Reading an antibody interface with an SCP domain protein

A tryptophan, its broad indole ring offered from a strand beside a loop rich in proline and glycine, is the landmark of this site. The target is an SCP domain-containing protein from the leotiomyceta fungi, possibly one domain of a longer chain, and the binder is an antibody Fv. Every structure here is a model, and each gain or loss in binding is computed rather than measured.

Target sequence: MTPDQQQALDIQNKGRANKGIKPLQWDGDPHNKAQVWAIHLANNVGHMQHSTSAERPDQGENLFWGWASPGPYKDPYTHAAQSWMNEGAKYHGEAIGQGNLSDWGHYTQCMWHSTTKMGMAMATDSKGGVYVVGRYEPAGNWAGQKPY

Starting antibody: VH: EVQLQESGPSLVKPSQTLSLTCSVTGDSVTSNHWSWIRKFPGNKLEYMGYIYRDGDTDYHPSLKSRISITRDTSKNQYYLQLNSVTTEDTATYYCARNDGDYWGQGTSVTVSS VL: DIVLTQSPATLSVTPGDSVSLSCRASQSLEMNLHWYQQKSHESPRLLIKYISESASGIPSRFSGSGSGTDFTLSINSVETEDFGMYFCQQSYNKLATFGGGTKLEIK

Structure prediction before any mutation:
């Protein structure tokens, strides 16, 4: 785990601690699977696309794509994690399936009470942007449920 | 040494299309991202859009319906096209490389009848 | 959009003075705040990137600081060639934005 990955984990865990939720632990399995998907997005797909549930059994998935001008991002993992956690400002206690998931769905996965493990990976695309993929285990964002 | 130079008309009538060229030397338009930026009277700067290494583009949402950024790799140039201009499009237009280190000199464009 | 608010709008100083220019963001930017100088009849020139890193060839009298939403460009002992406009610019997301600028002018 790089310093940037550690800081990205710490940002999510600070948010979880503020809600009394147990911290996420870094794990090689969600990390390795995040790497496979990040490379696939960068090399084959070329746009934001979630893997299907069949492609990630019992894992949640957060995605980020961006680039900076001037660039590059110094800490792409931290930047992605902060962007996901910033969605918390739009979250008002909805259950999954209510409201607009695209506004806050990254946040609710980061904060999911029963999720215990996560890993992050990235890949640079031909545009010079970066895909960051987060994988969470057990998966969060179950329909009809709340993160906390 | 990387150099960028804007060229095009200095006067455009309302409802017409503004077309500008950025000529790049010392670098390839396929090796970097390139942008168009404009400075309004009153010193307000606005990123208009970007063309990526692979030729894809992203535009400011307020301009998306009337802007086009394209390139010609054989001439090592990229272009701005802004349709249906109004007097509010009067500005100095700059081309720039994505790292912020290289800008053209700017070209002043007035939109007036 | 991320809004950058610069203050003051104008600073009138004598060469040799030391000054600070403020930039405040509508949200946290992490390290994604940069400073440009634009003199009369010139293109913008990148001064400081990532809050505090000098761009290539920038005199040491220019420095940047800050974090979160509050950022400062400092000029230690202003020289006559420093008069002009100063802009902060965010790169937090792909739609970059500039502050409204601070005009540094001779008193």
């Amino acid at each position: 785990m790089t310093p940037d990955q550690q800081q990205a984990l710490d940002i999510q865990n600070k948010g979880r601690a503020n809600k009394g939720i147990k911290p996420l632990q870094w794990d090689g399995d969600p990390h390795n699977k995040a790497q496979v998907w990040a490379i696939h997005l960068a090399n084959n797909v070329g746009h934001m696309q979630h893997s299907t549930s069949a492609e990630r059994p019992d894992q949640g998935e957060n995605l980020f794509w961006g680039w900076a001008s001037p660039g590059p991002y110094k800490d792409p993992y931290t930047h992605a994690a902060q962007s996901w956690m910033n969605e918390g400002a739009k979250y008002h206690g909805e259950a999954i399936g209510q409201g607009n998931l695209s506004d806050w769905g990254h946040y609710t996965q980061c904060m999911w009470h029963s999720t215990t493990k996560m890993g992050m990976a990235m890949a640079t695309d031909s545009k010079g942007g970066v895909y960051v993929v987060g994988r969470y285990e057990p998966a969060g964002n179950w329909a009809g449920q709340k993160p906390y | 040494e990387v150099q960028l130079q804007e060229s095009g008309p200095s006067l455009v009538k309302p409802s017409q299309t503004l077309s500008l060229t950025c000529s790049v030397t010392g670098d390839s338009v396929t090796s970097n991202h390139w942008s168009w930026i404009r400075k309004f009277p009153g010193n307000k700067l606005e990123y208009m859009g970007y063309i990526y290494r692979d030729g894809d583009t992203d535009y400011h949402p307020s301009l998306k319906s009337r802007i086009s950024i394209t390139r010609d790799t054989s001439k090592n140039q990229y272009y701005l096209q802004l349709n249906s201009v109004t007097t509010e499009d009067t500005a100095t237009y700059y081309c720039a490389r994505n790292d912020g280190d290289y800008w053209g000199q700017g070209t002043s464009v007035t939109v007036s009848s | 959009d991320i809004v950058l608010t610069q203050s003051p709008a104008t600073l009138s100083v004598t060469p040799g003075d030391s000054v600070s220019l403020s930039c405040r963001a509508s949200q946290s930017l992490e390290m994604n705040l940069h400073w440009y100088q634009q003199k009369s009849h010139e293109s913008p020139r990148l001064l400081i990137k990532y809050i505090s890193e000098s761009a290539s060839g920038i005199p040491s009298r220019f420095s940047g600081s800050g974090s979160g939403t509050d950022f400062t460009l400092s000029i230690n002992s202003v020289e006559t060639e420093d008069f002009g406009m100063y802009f902060c610019q965010q790169s937090y997301n792909k739609l970059a934005t500039f502050g409204g600028g601070t005009k540094l002018e001779i008193k």

Antibody residues carry H: or L: for the heavy or light chain, and target residues have no prefix. Numbering runs sequentially along each chain and follows no antibody scheme.

At the start, H:H33, H:Y50, H:Y52 and L:K94 gather around that tryptophan, W67, while H:D56 forms a salt bridge with K127. The light chain follows the loop from A68 to K74, pairing L:E53 with K74, and reaches the helix bearing H79 and Q82. Each variant is made from the best design so far, the incumbent, and compared with it.

1. What is the predicted verdict on L:Y92→R: tighter, looser or the same binding? Looser. In CDR-L3, the tyrosine rests against H79, hydrogen-bonds to N86, and uses its backbone to bond with Y73 and H79. Arginine only grazes W65. The pose shifts, L:E30 loses H79, and H:D54 leaves K127. The ring probably helps seat the light chain against the helix in a way that a flexible, charged side chain does not.

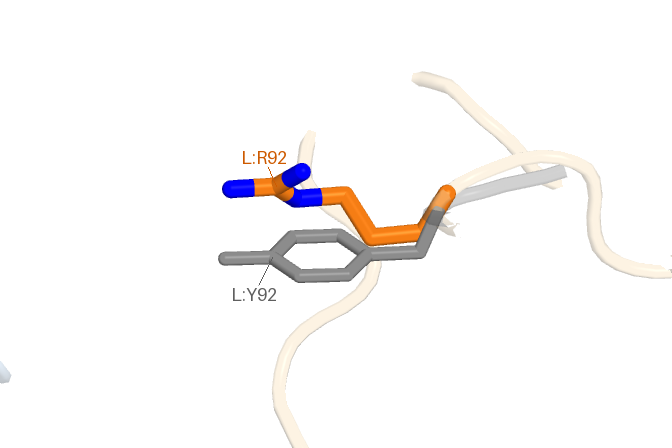
L:Y92→R with the old binder laid onto the new pose, in a scheme of gray for the old side chain, orange for the new and blue for target residues, though none is close enough to draw here. Only one of the repeated predictions is pictured each time, with dashes for its possible hydrogen bonds; the discussion ignores those that don't recur across predictions.

2. Is L:L95→S predicted to improve complementarity with the target? No, modelled binding worsens. Neither leucine nor serine at this CDR-L3 position touches the target steadily, and L:S91 even gains a contact with S69, so the contacts do not explain the loss. Leucine may support the loop from within the antibody.

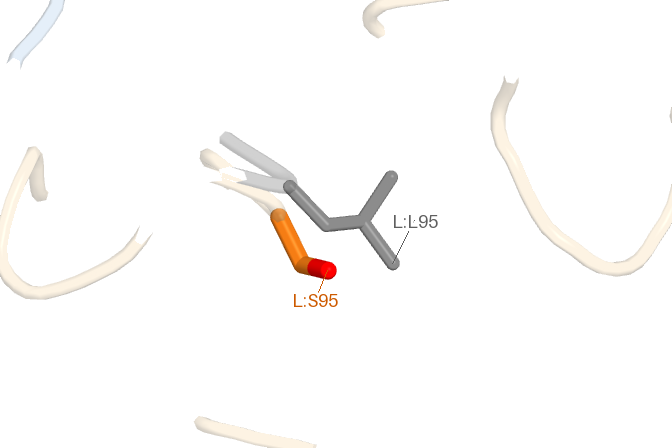
L:L95→S, with no target residue near enough to be drawn.

3. Does H:D54→H + L:E30→Q undermine what the incumbent does well? No, it is predicted to build on it. In CDR-H2, the aspartate lay against K127, whereas histidine meets H47 and W65. In CDR-L1, glutamine gives up the glutamate's hold on H79 and Q82 and only brushes Q7, D75, T78 and H79. H:H33 trades K127 for W65, H:Y50 leaves W67, H:N98 settles against S69, and H:R53 gains a salt bridge with D125. A ring beside target rings and the removal of an acid near D75 could both help, but this pair cannot apportion the credit. Both mutations are carried forward.

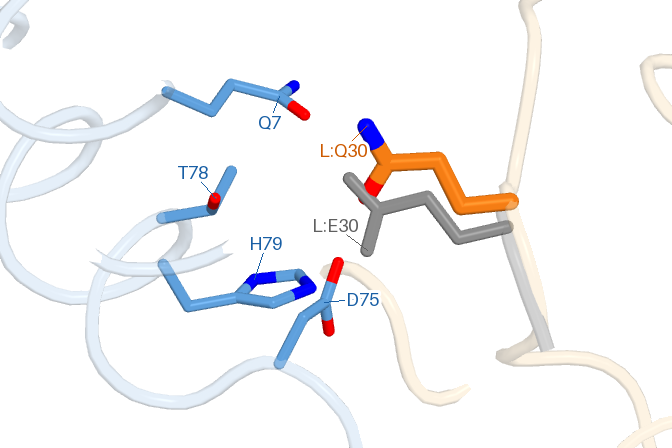
L:E30→Q beside Q7, D75, T78 and H79, with the old binder laid onto the new pose.

4. Should H:D99→N + L:S91→E bind more tightly, more loosely or about the same? Much more loosely, by prediction. In the incumbent, H:D99 of CDR-H3 lies against W67, while L:S91 of CDR-L3 touches A68 and bonds through its backbone to Y73. The variant cannot be placed reliably on the target, so its contacts are unknown. Glutamate may be too long and too charged for the serine's niche, though the asparagine could also be responsible.

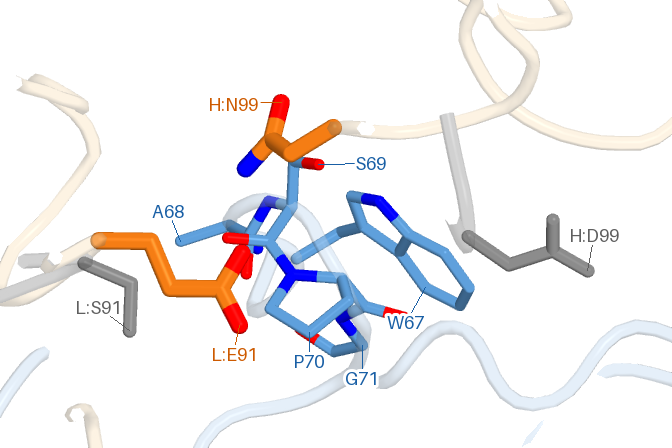
L:S91→E + H:D99→N near W67, A68, S69, P70 and G71, with the variant laid onto the earlier design's pose.

5. Does L:Q30→K make for a better fit at the interface? Yes, predicted binding improves. Where glutamine made only glancing contacts, lysine forms a salt bridge with D75. L:Y92 gains a backbone hydrogen bond to H79 as L:N32 loses its own bond to that residue. Having been acidic, neutral and now basic, this position seems best served by a positive charge long enough to reach D75. The lysine joins the incumbent.

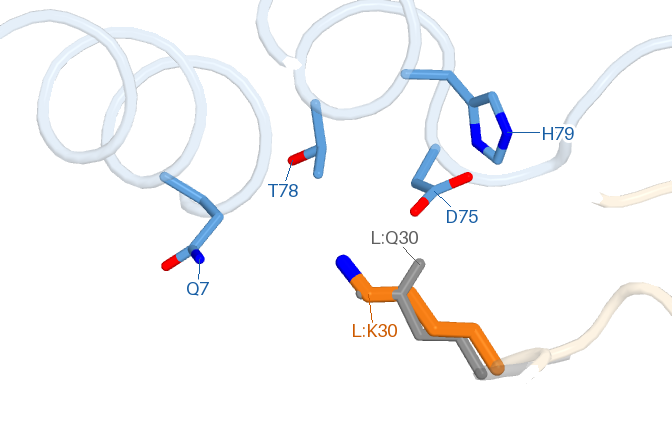
L:Q30→K beside Q7, D75, T78 and H79.

6. Does L:K49→T + L:Y92→R erode the incumbent's strengths? Yes, severely, in the prediction. At framework position L:49, threonine touches P70 just as lysine did. Arginine keeps the tyrosine's contacts with H79, drops the backbone bond to Y73, and forms a salt bridge with D75. Meanwhile L:K30 loses its bridge to D75, L:N32 leaves Y73, and H:D99 leaves W67. The arginine may simply displace the lysine from their shared partner. That fits its poor showing alone in variant 1, although the threonine's share is unknown.

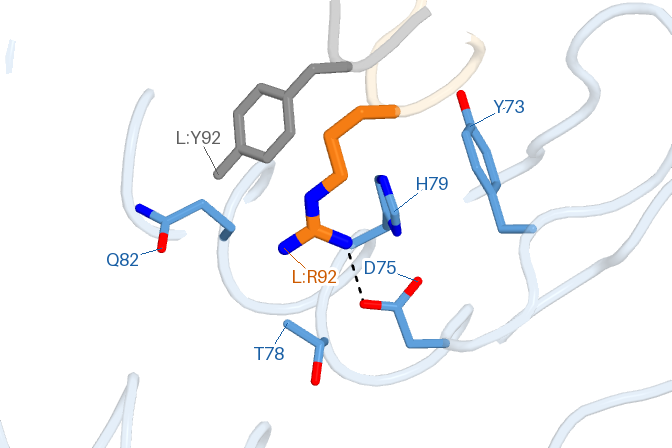
L:Y92→R among Y73, D75, T78, H79 and Q82.

7. Tighter, looser or unchanged: what is expected of H:G100→T + L:K94→R? Looser. The CDR-H3 glycine has no steady target contact, and threonine merely skims S69 and P70. In CDR-L3, arginine preserves the lysine's hydrogen bond to the W65 backbone, exchanges contact with F64 for W65, and adds a backbone bond to Y73. However, L:K49 loses P70 and L:Y50 loses G71. Either mutation may nudge the target loop out of its seat.

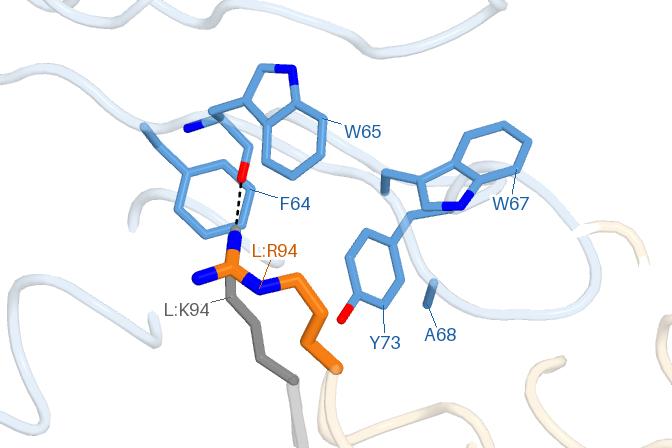
L:K94→R among F64, W65, W67, A68 and Y73.

8. Would H:H33→S + H:R53→Y complement the target better? No, computed binding worsens greatly. The CDR-H1 histidine lies against both W65 and W67, and serine makes no lasting contact. In CDR-H2, tyrosine keeps the arginine's contact with K127 and adds W65, but replaces the salt bridge to D125 with a hydrogen bond. H:H54 gains W65, while H:D99 loses W67, L:N32 loses Y73 and L:K49 loses P70. Giving up a ring at the tryptophans and giving up a charge pair are both plausible costs.

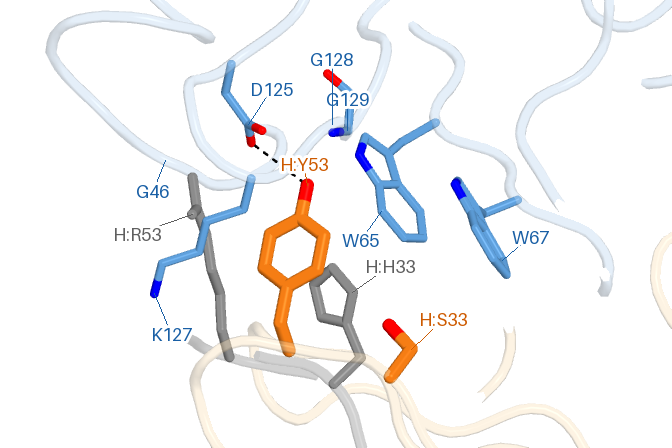
H:R53→Y + H:H33→S, with nearby target residues including W65, W67, D125 and K127.

9. Does L:Y50→Q + L:S91→D undercut what already works? Yes, the prediction is far worse. The CDR-L2 tyrosine spreads across G71, P72 and K74 and hydrogen-bonds to the P72 backbone, while L:S91 sits by A68 and Y73. No dependable model of the new complex emerges. Glutamine lacks a flat face to lay on the loop, and an acid at L:91 echoes variant 4, but neither mutation is isolated.

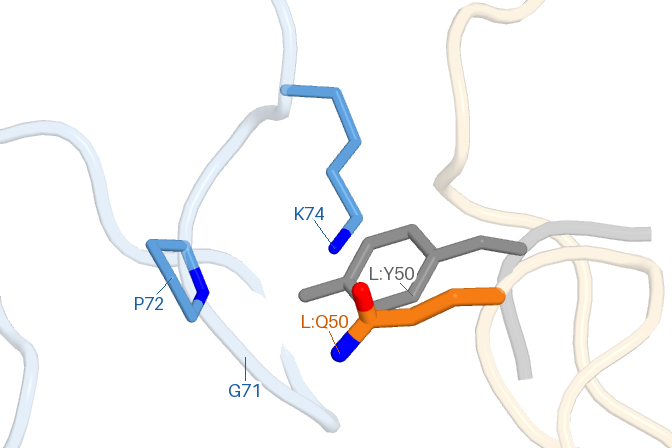
L:Y50→Q beside G71, P72 and K74, with the variant laid onto the earlier design's pose.

10. How is L:K94→Y predicted to bind: tighter, looser or the same? Far looser. Lysine lies along F64 and bonds to the W65 backbone, whereas tyrosine only brushes W67, A68 and Y73. H:Y47 gains contact with S69 and H:H54 with W65, but the L:K30 bridge to D75 goes, as do L:N32 on Y73 and L:K49 on P70. Despite its aromatic surroundings, this position appears to need a slender, flexible hydrogen-bond donor.

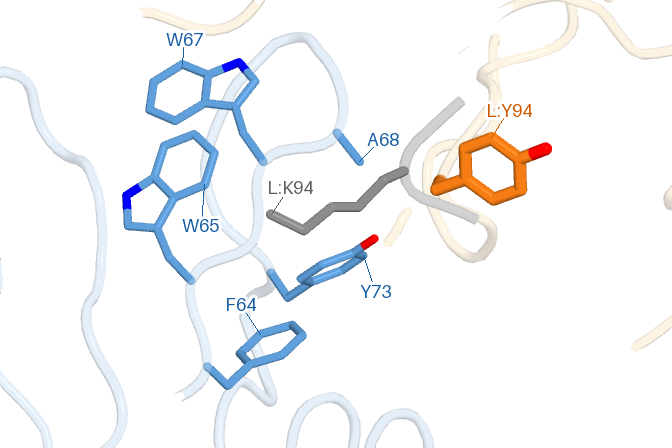
L:K94→Y among F64, W65, W67, A68 and Y73.

11. Does H:N32→Y + H:Y52→R improve the match between the surfaces? No, predicted binding worsens. In CDR-H1, an asparagine that hardly reaches K127 becomes a tyrosine resting on W67. In CDR-H2, arginine contacts W65 as the old tyrosine did. H:Y47 gains contact with S69, but L:K94 loses its bond to the W65 backbone. That lost bond, or a poorer fit of arginine against the indole, may outweigh the additions; the contacts do not settle it.

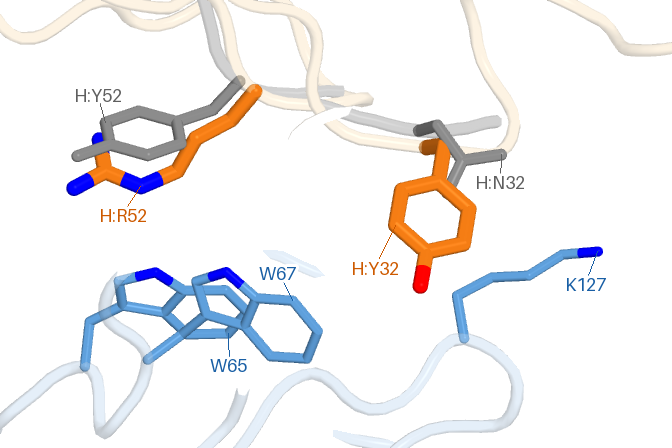
H:N32→Y + H:Y52→R near W65, W67 and K127.

12. Does H:S31→I + L:Y50→R weaken the incumbent's hold? Yes, the computed loss is large. H:S31 in CDR-H1 scarcely meets K127, while L:Y50 covers G71, P72 and K74. The variant's position on the target is too uncertain to read. The tyrosine is the likelier loss, since it does more at the interface and arginine would bring positive charge near K74, but isoleucine cannot be cleared.

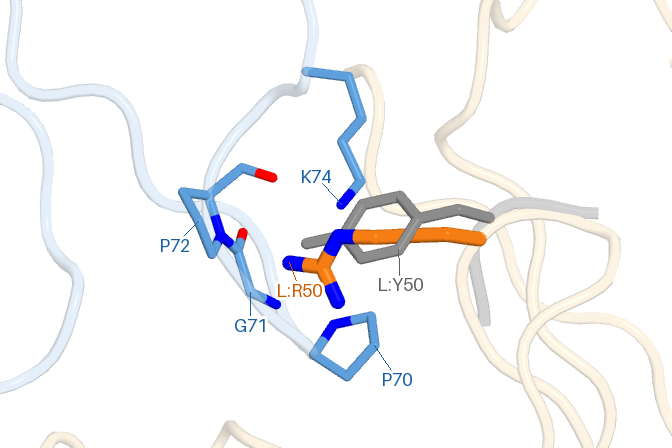
L:Y50→R near P70, G71, P72 and K74, with the variant laid onto the earlier design's pose.

13. What is the forecast for H:Y52→H + L:Y50→R: tighter, looser or the same? Much looser. One tyrosine is taken from W65 and the other from the loop around P72, and again no trustworthy arrangement results. Every variant that replaces L:Y50 fares this way, whatever its partner mutation. This suggests that the ring matters, although it is never replaced alone.

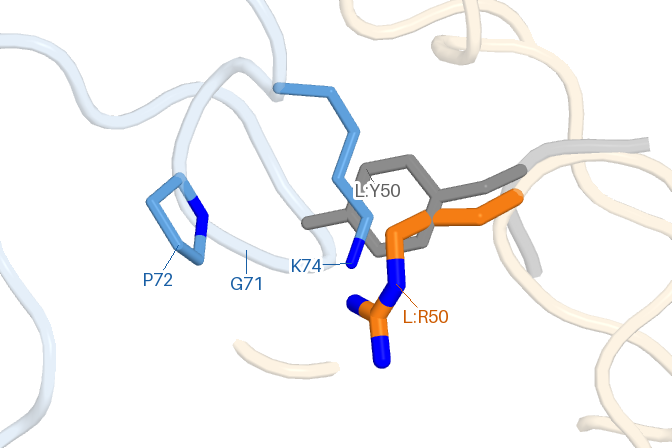
L:Y50→R beside G71, P72 and K74, with the variant laid onto the earlier design's pose.

14. Does H:H54→D enhance complementarity? No, modelled binding worsens sharply. Histidine rests against the target's H47, which the restored aspartate hardly reaches. The effects extend to the light chain, where L:K30 loses D75 and L:K94 loses its bond to the W65 backbone. This reversal isolates half of variant 3 and shows that the histidine counts in the current design, perhaps because its ring steadies the whole pose.

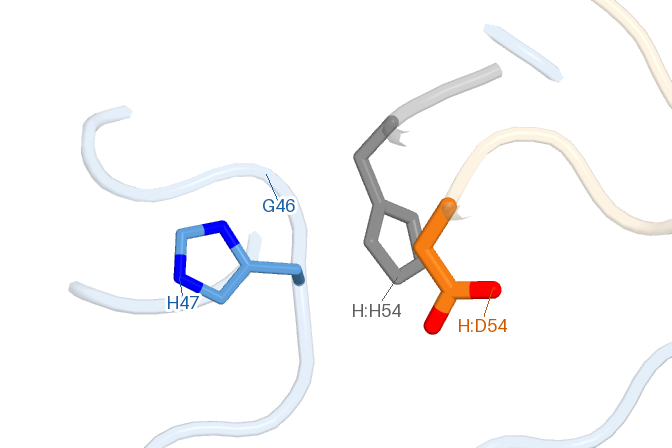
H:H54→D beside G46 and H47.

15. Does L:Q89→F compromise what the incumbent does well? Yes, and by a wide predicted margin. The CDR-L3 glutamine hydrogen-bonds to the S69 backbone. Phenylalanine touches S69 but cannot make that bond. L:S91 picks up a bond to the same backbone, yet H:D99 loses W67 and L:Y50 loses P72. A bulky nonpolar ring probably disturbs a spot where the loop needs a polar partner.

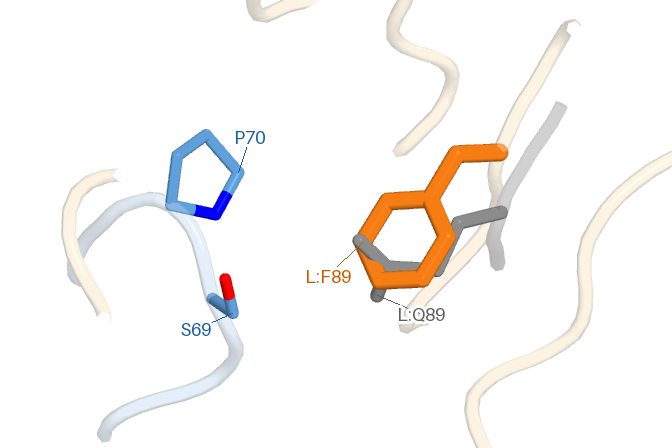
L:Q89→F beside S69 and P70.

The best design overall is variant 5, which differs from the start by H:D54→H + L:E30→K. It is predicted to bind far better than the starting antibody, and its interface is modelled with confidence.

Final antibody: VH: EVQLQESGPSLVKPSQTLSLTCSVTGDSVTSNHWSWIRKFPGNKLEYMGYIYRHGDTDYHPSLKSRISITRDTSKNQYYLQLNSVTTEDTATYYCARNDGDYWGQGTSVTVSS VL: DIVLTQSPATLSVTPGDSVSLSCRASQSLKMNLHWYQQKSHESPRLLIKYISESASGIPSRFSGSGSGTDFTLSINSVETEDFGMYFCQQSYNKLATFGGGTKLEIK

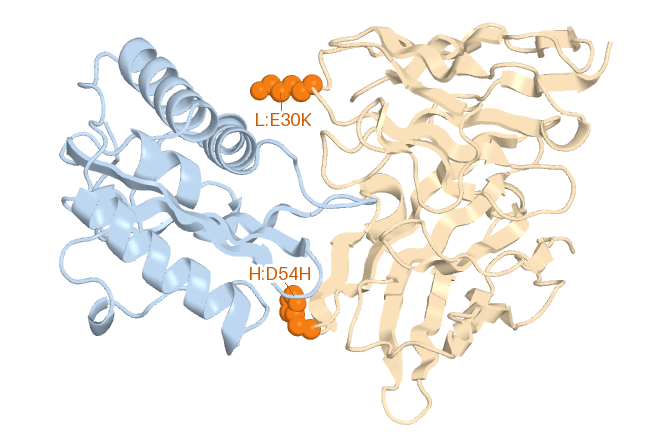
The whole final complex, with the target pale blue, the binder pale orange and the side chains that differ from the start as orange spheres.

The predictions favor a binder that cradles the A68 to K74 loop, with support on either side. Along the loop, that means a polar glutamine at L:89 for the S69 backbone, a small serine at L:91, and tyrosine at L:50 over G71 and P72, while L:H34, L:L46 and L:K49 surround P70. On the helix side, tyrosine is preferred at L:92 against H79. On the other side, the models favor histidine at H:54 for H47 and lysine at L:94 for F64 and the W65 backbone, with the rings of H:H33 and H:Y52 kept at the tryptophans. Opposite charges complete the interface: L:K30 with D75, L:E53 with K74, and H:R53 with D125.

Single mutations argue against arginine at L:92, aspartate at H:54, the aromatic rings tried at L:89 and L:94, and serine at L:95, even though that position has no steady target contact. Paired mutations warn, less directly, against acids at L:91 and against removing the rings at L:50, H:33 or H:52. Throughout, a new contact is no guarantee of better predicted binding, especially when established contacts vanish elsewhere.